# Designing a minibinder against a GGDEF domain-containing protein

Our target was a GGDEF domain-containing protein from Betaproteobacteria.

Target sequence: MNQSLEALMASMRRALRDEILPELQSEHARSQLAGVLDVLGKVERMVVWSPDVIREQLDLLEDCLSQAANLIAAAGHVAPEGLADAAPARRETQTALQTALAGAERRFALLTDWLFSPPTGFSAHLSDELHALQRTTLRNTLKAQRRLVSSADFSSMTAPGQSPGAKGDSE

Starting binder: SYEYYFREIIELVVEPPDDEEDPEDRAYIVGYLMDRLLKQLQKMPPAERKQAIQEFEQRLRAAAARNDDVDEELKEEVLRQLR

Every structure and outcome here came from a computational prediction, and none was measured at the bench.

## Helix 2 and the helices that follow it

We began with E to G at position 77, in the binder's fourth helix, and the variant ranked level with the starting design. Neither the glutamate nor the glycine kept up any contact with the target. The starting design remained our baseline, the best design so far, against which the next variant was judged.

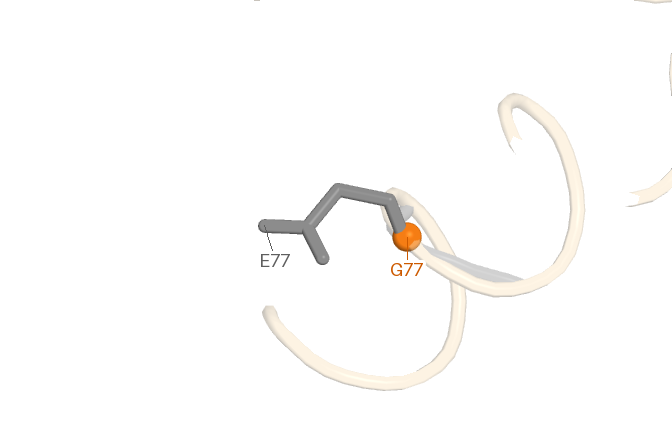
E to G at position 77, with the old binder laid onto the new pose, the old side chain gray and the new one orange; target residues, blue in these close-ups, were too distant to draw. Dashes in these pictures mark polar contacts in a single prediction; the text follows the consensus of the predictions, so the two can differ.

Next came two substitutions in helix 2, Y to M at position 28 and I to Q at position 29. Together they ranked lower. The binder's Y28 had rested against the target's L138 and L142, and its I29 against R135 and L138; afterwards, the binder could not be placed with confidence. Losing an aromatic ring and putting a polar amide beside a leucine plausibly weakened the hydrophobic fit, though we could not apportion the blame. Both were dropped.

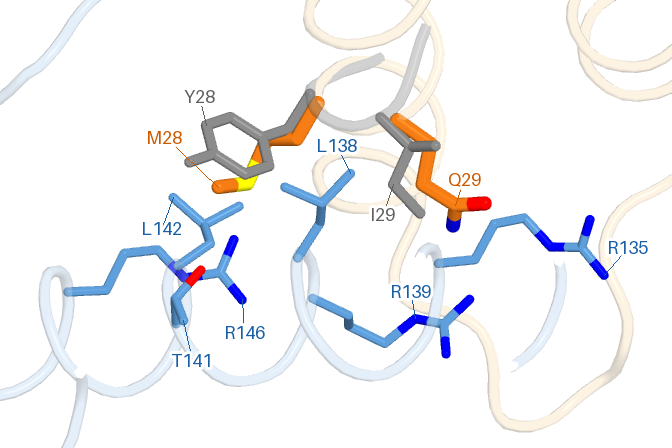
Y to M at position 28 and I to Q at position 29, laid onto the earlier pose beside target residues including R135, L138 and L142.

K to Q at position 50, in helix 3, was predicted to be harmless but brought no gain. It removed a positive charge where neither side chain steadily touched the target, and the baseline stood.

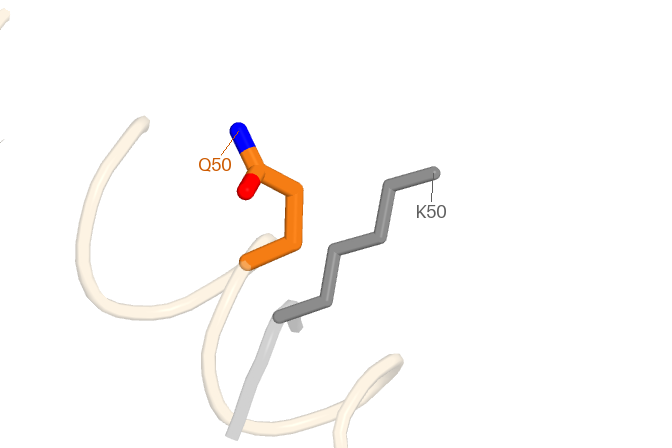
K to Q at position 50, with no target residue near enough to draw.

With E to L at position 77, the ranking hardly moved. The leucine found no lasting partner on the target. The pose did shift, and the binder's E8 came away from the target's H131, which suggested that this contact mattered little. E77 stayed.

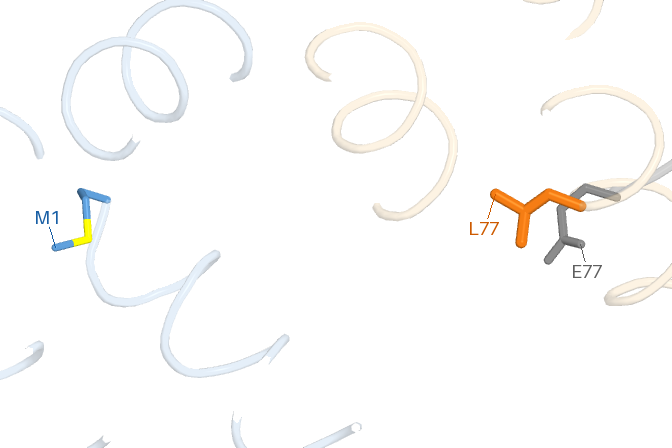
E to L at position 77, with the target's M1.

The next variant combined L to Y at position 33 with I to K at position 53, and it ranked higher. In helix 2, the binder's L33 had only grazed the target's T112, whereas the larger Y33 settled against it. Position 53, in helix 3, had no stable contact either way. The tyrosine's longer reach was the likelier explanation, but neither substitution was tested alone. Both entered the baseline.

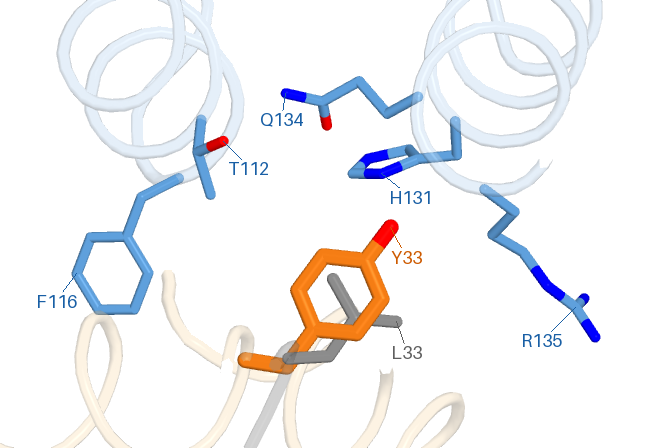
L to Y at position 33, among the target's T112, F116, H131, Q134 and R135.

On that background, Y to I at position 2 together with I to Y at position 29 was predicted to impair binding. The binder's Y2, in helix 1, had lain against the target's F116, and its I29 against L138. The variant gave no reliable pose to inspect. A tyrosine may have been too bulky at position 29, or the ring at position 2 may have been missed. Neither substitution was kept.

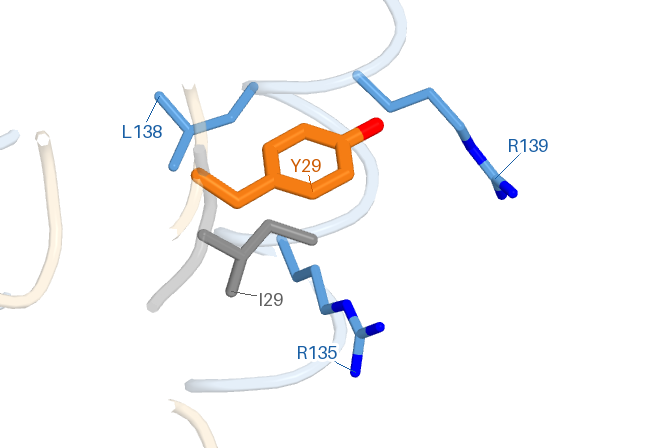
I to Y at position 29, beside the target's R135, L138 and R139.

E to I at position 77 made no appreciable difference to the ranking, so the baseline held. Like glutamate, glycine and leucine before it, isoleucine formed no persistent contact, and the target appeared indifferent to this position.

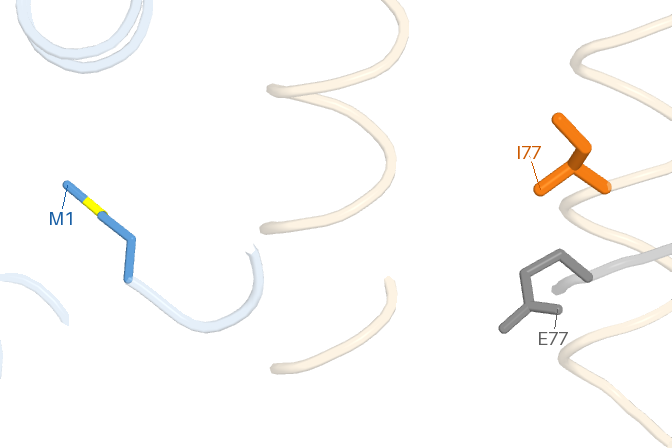
E to I at position 77, with the target's M1.

## The charged and aromatic side chains of helix 2

D to E at position 25 was predicted to improve binding. Near the start of helix 2, the binder's D25 had leaned on the target's R139 and formed a salt bridge with R146. Glutamate, with the same charge on a chain longer by one methylene, made salt bridges to the target's R139, K143 and R146, and lay against L142 as well as R139. The extra length apparently suited this basic patch.

The effects also spread along the interface. The binder's Y4, E8 and Y33 all came onto the target's F116 as Y2 left it, while Y4 lost the target's H131 and Y5 lost a hydrogen bond to the backbone of the target's T112. Some of the gain may have come from that rearrangement. E25 was carried forward.

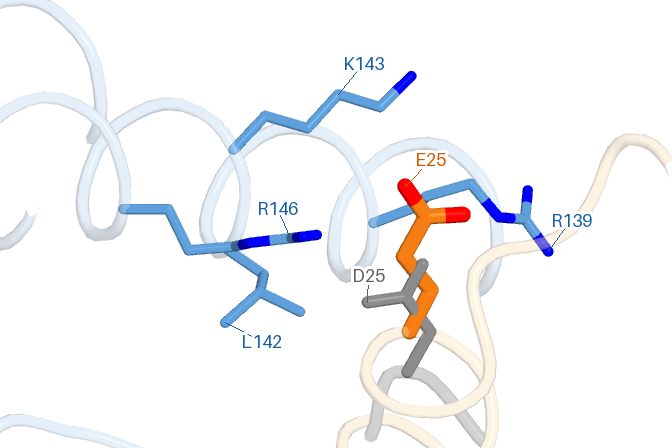
D to E at position 25, facing the target's R139, L142, K143 and R146.

Then we had Y to V at position 28 with Y to F at position 33, a variant that ranked far lower. The binder's Y28 had covered the target's L138 and L142 and hydrogen-bonded to Q145; the short valine reached only L142. At position 33, phenylalanine kept the target's T112 but traded F116 for L138. The pose moved too, and among other changes the binder's Y5 lost its hydrogen bond to the target's D113. Poorer coverage of the leucines was a reasonable suspect, although the missing hydroxyl at position 33 could have contributed. Both tyrosines stayed.

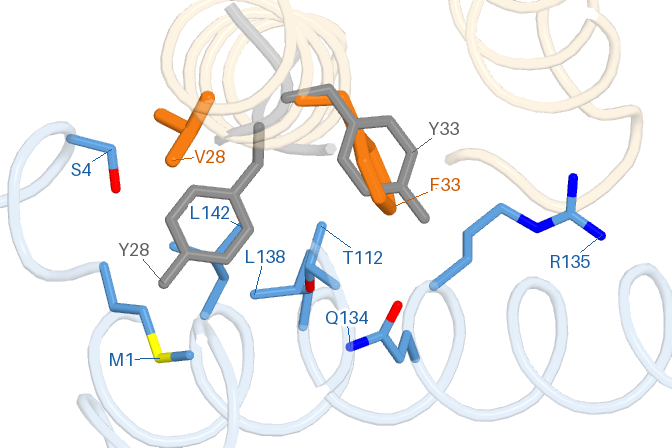
Y to V at position 28 and Y to F at position 33, with target residues including T112, Q134, R135, L138 and L142.

E to Q at position 25 ranked worse than the baseline. Glutamine, nearly the same shape as glutamate, still lay against the target's R139 and L142, but the salt bridges were gone. In the shifted pose, the binder's Y4 and E8 also left the target's F116, and Y5 lost its bond to D113. Length alone seemed insufficient without the negative charge, and E25 was retained.

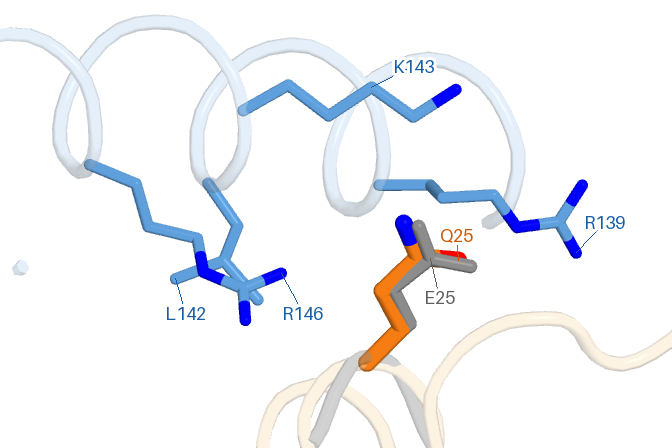
E to Q at position 25, beside the target's R139, L142, K143 and R146.

Pairing E to I at position 25 with Y to Q at position 32 was predicted to be very harmful. Isoleucine had no charge to offer the target's basic patch. The binder's Y32 had nestled among the target's F108, T112 and L138 and hydrogen-bonded to the backbone of A109, a combination that glutamine was unlikely to reproduce. No dependable pose emerged, perhaps because both anchors went at once, and the pair was discarded.

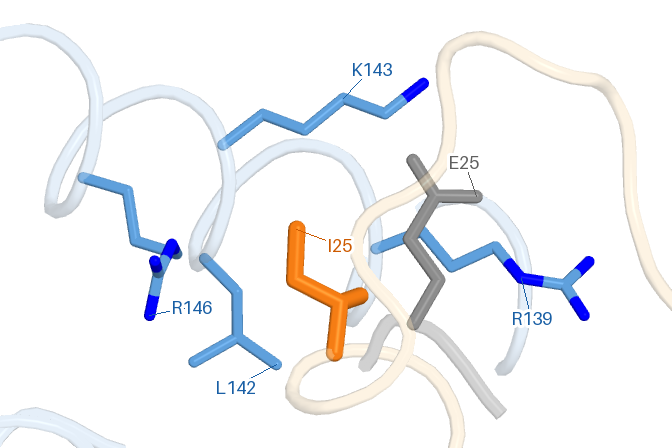
E to I at position 25, with the target's R139, L142, K143 and R146.

Further along helix 2, R to K at position 36 ranked far worse. The binder's R36 had sat against the target's A109 and formed a salt bridge with D113. Lysine kept the positive charge, yet lost the bridge and only brushed A109. The pose shifted, and the binder's Y32 lost its hydrogen bond to the A109 backbone. Arginine's longer reach and broad guanidinium group probably supplied a geometry that lysine could not, and R36 remained.

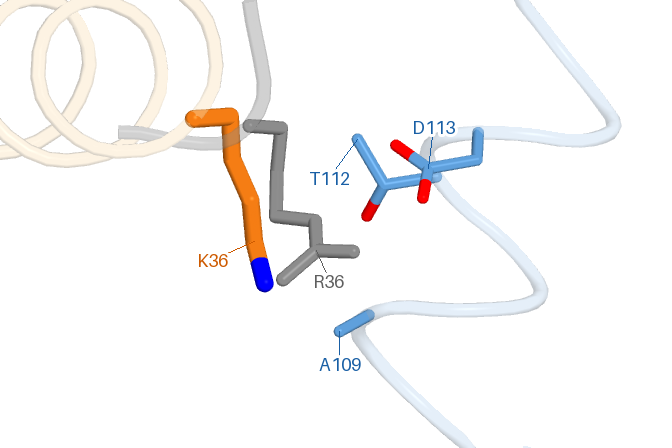
R to K at position 36, near the target's A109, T112 and D113.

## Helix 1 and its neighbours

In helix 1, Y to L at position 4 was predicted to be helpful. The tyrosine had touched the target's F116 and P118, while the leucine touched only F116. A compact aliphatic side chain may have fitted that ring more comfortably, but the contacts alone did not explain the gain. L4 joined the baseline.

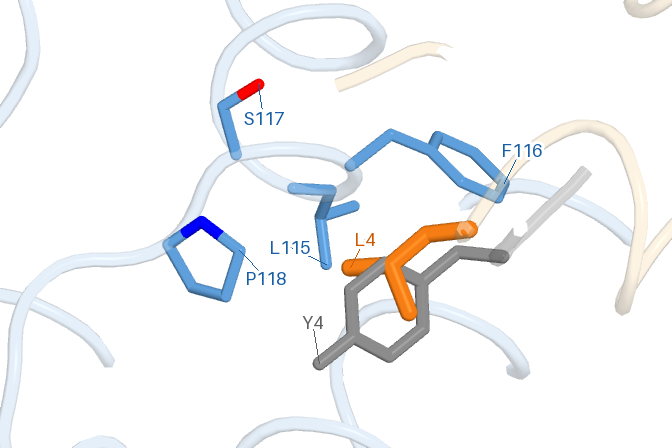
Y to L at position 4, beside the target's L115, F116, S117 and P118.

K to Q at position 50 came up again on this newer baseline and ranked about the same. As before, neither side chain engaged the target in any sustained way, so K50 stayed.

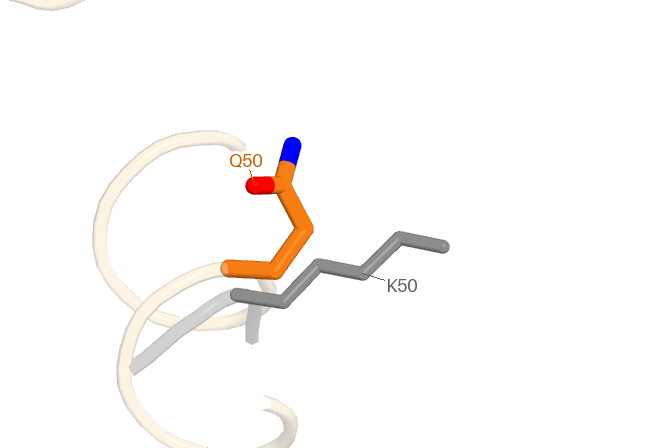
K to Q at position 50, with no target residue within drawing distance.

A variant with E to T at position 8 and D to R at position 18 ranked better. The binder's E8 had met the target's F116 and made a salt bridge with R135; threonine kept only the F116 contact. Position 18, in a loop, had no regular partner before or after, and a hydrogen bond between the backbones of the binder's S1 and the target's F116 disappeared. These contacts did not account for the improvement, and neither substitution could be credited alone. Both were carried forward.

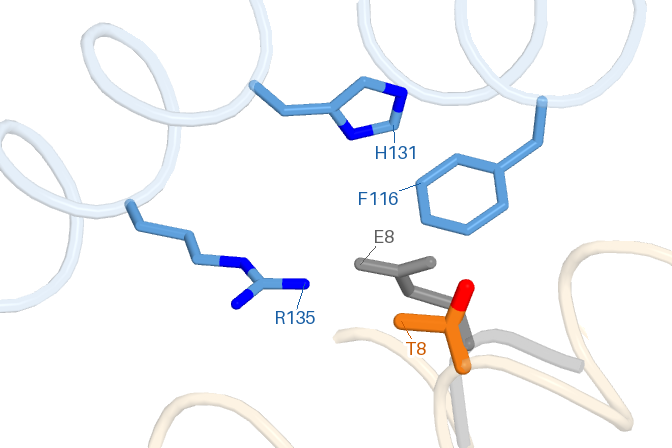
E to T at position 8, with the target's F116, H131 and R135.

Y to M at position 5, combined with E to D at position 25, was predicted to impair binding severely. The binder's Y5 had lain across the target's T112 and F116 and hydrogen-bonded to D113; methionine held only F116. At position 25, aspartate kept the salt bridge to the target's R139 and added one to R146, but lost L142. The binder's E24 also left L142, and its Y33 lost contact with the target's Q134 and a hydrogen bond to R135. Aspartate had already ranked below glutamate here, so the fall could not be pinned on methionine alone. The baseline was unchanged.

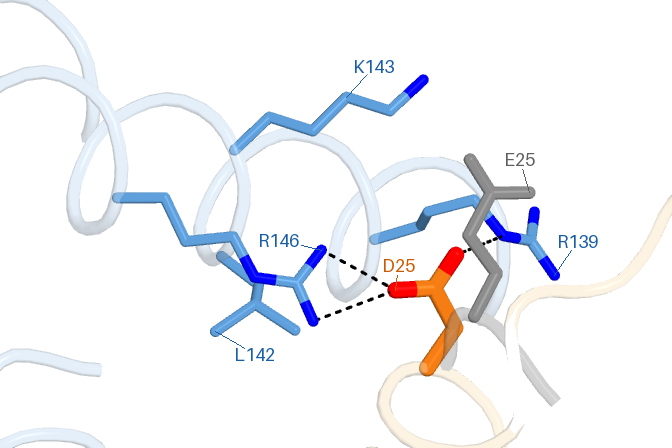
E to D at position 25, facing the target's R139, L142, K143 and R146.

## The whole interface

The best design ranked far higher than the start, with a confidently predicted interface. It carried Y to L at position 4, E to T at position 8, D to R at position 18, D to E at position 25, L to Y at position 33 and I to K at position 53.

Final binder: SYELYFRTIIELVVEPPRDEEDPEERAYIVGYYMDRLLKQLQKMPPAERKQAKQEFEQRLRAAAARNDDVDEELKEEVLRQLR

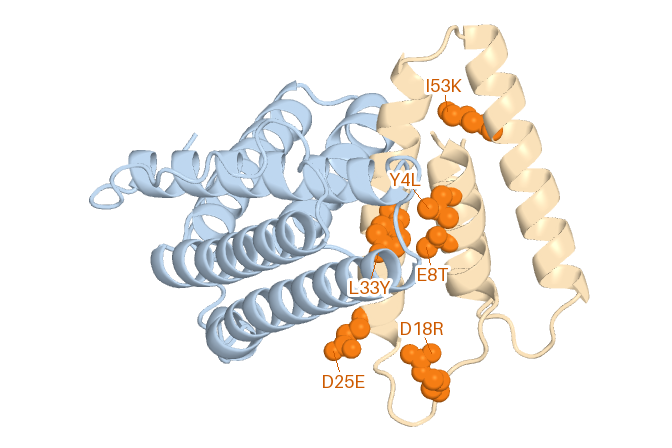
The final complex, with the target pale blue, the binder pale orange and the side chains that differ from the start as orange spheres.

So what did this target want? The predictions favored a hydrophobic stretch of helix 2 with a well-matched charge at each end. At one end, position 25 did best as glutamate, long and acidic, against the target's R139 and L142, while the binder's D22 and E24 paired with R146. At the other, position 36 called for arginine opposite the target's D113.

Between them, the binder's Y28, I29 and Y32 covered the surface around the target's L138, and its Y33 reached T112 and F116 while hydrogen-bonding to Q134 and R135. On helix 1, the favored design gathered L4, Y5 and T8 around the target's F116, with Y5 also bonding to D113.

The clearest things to avoid were shortening or neutralizing E25 and exchanging R36 for lysine. The predictions also disfavored the replacements tried for Y5, Y28, I29, Y32 and Y33, although that evidence came only from paired substitutions. Changes at binder positions 50 and 77 offered no predicted benefit.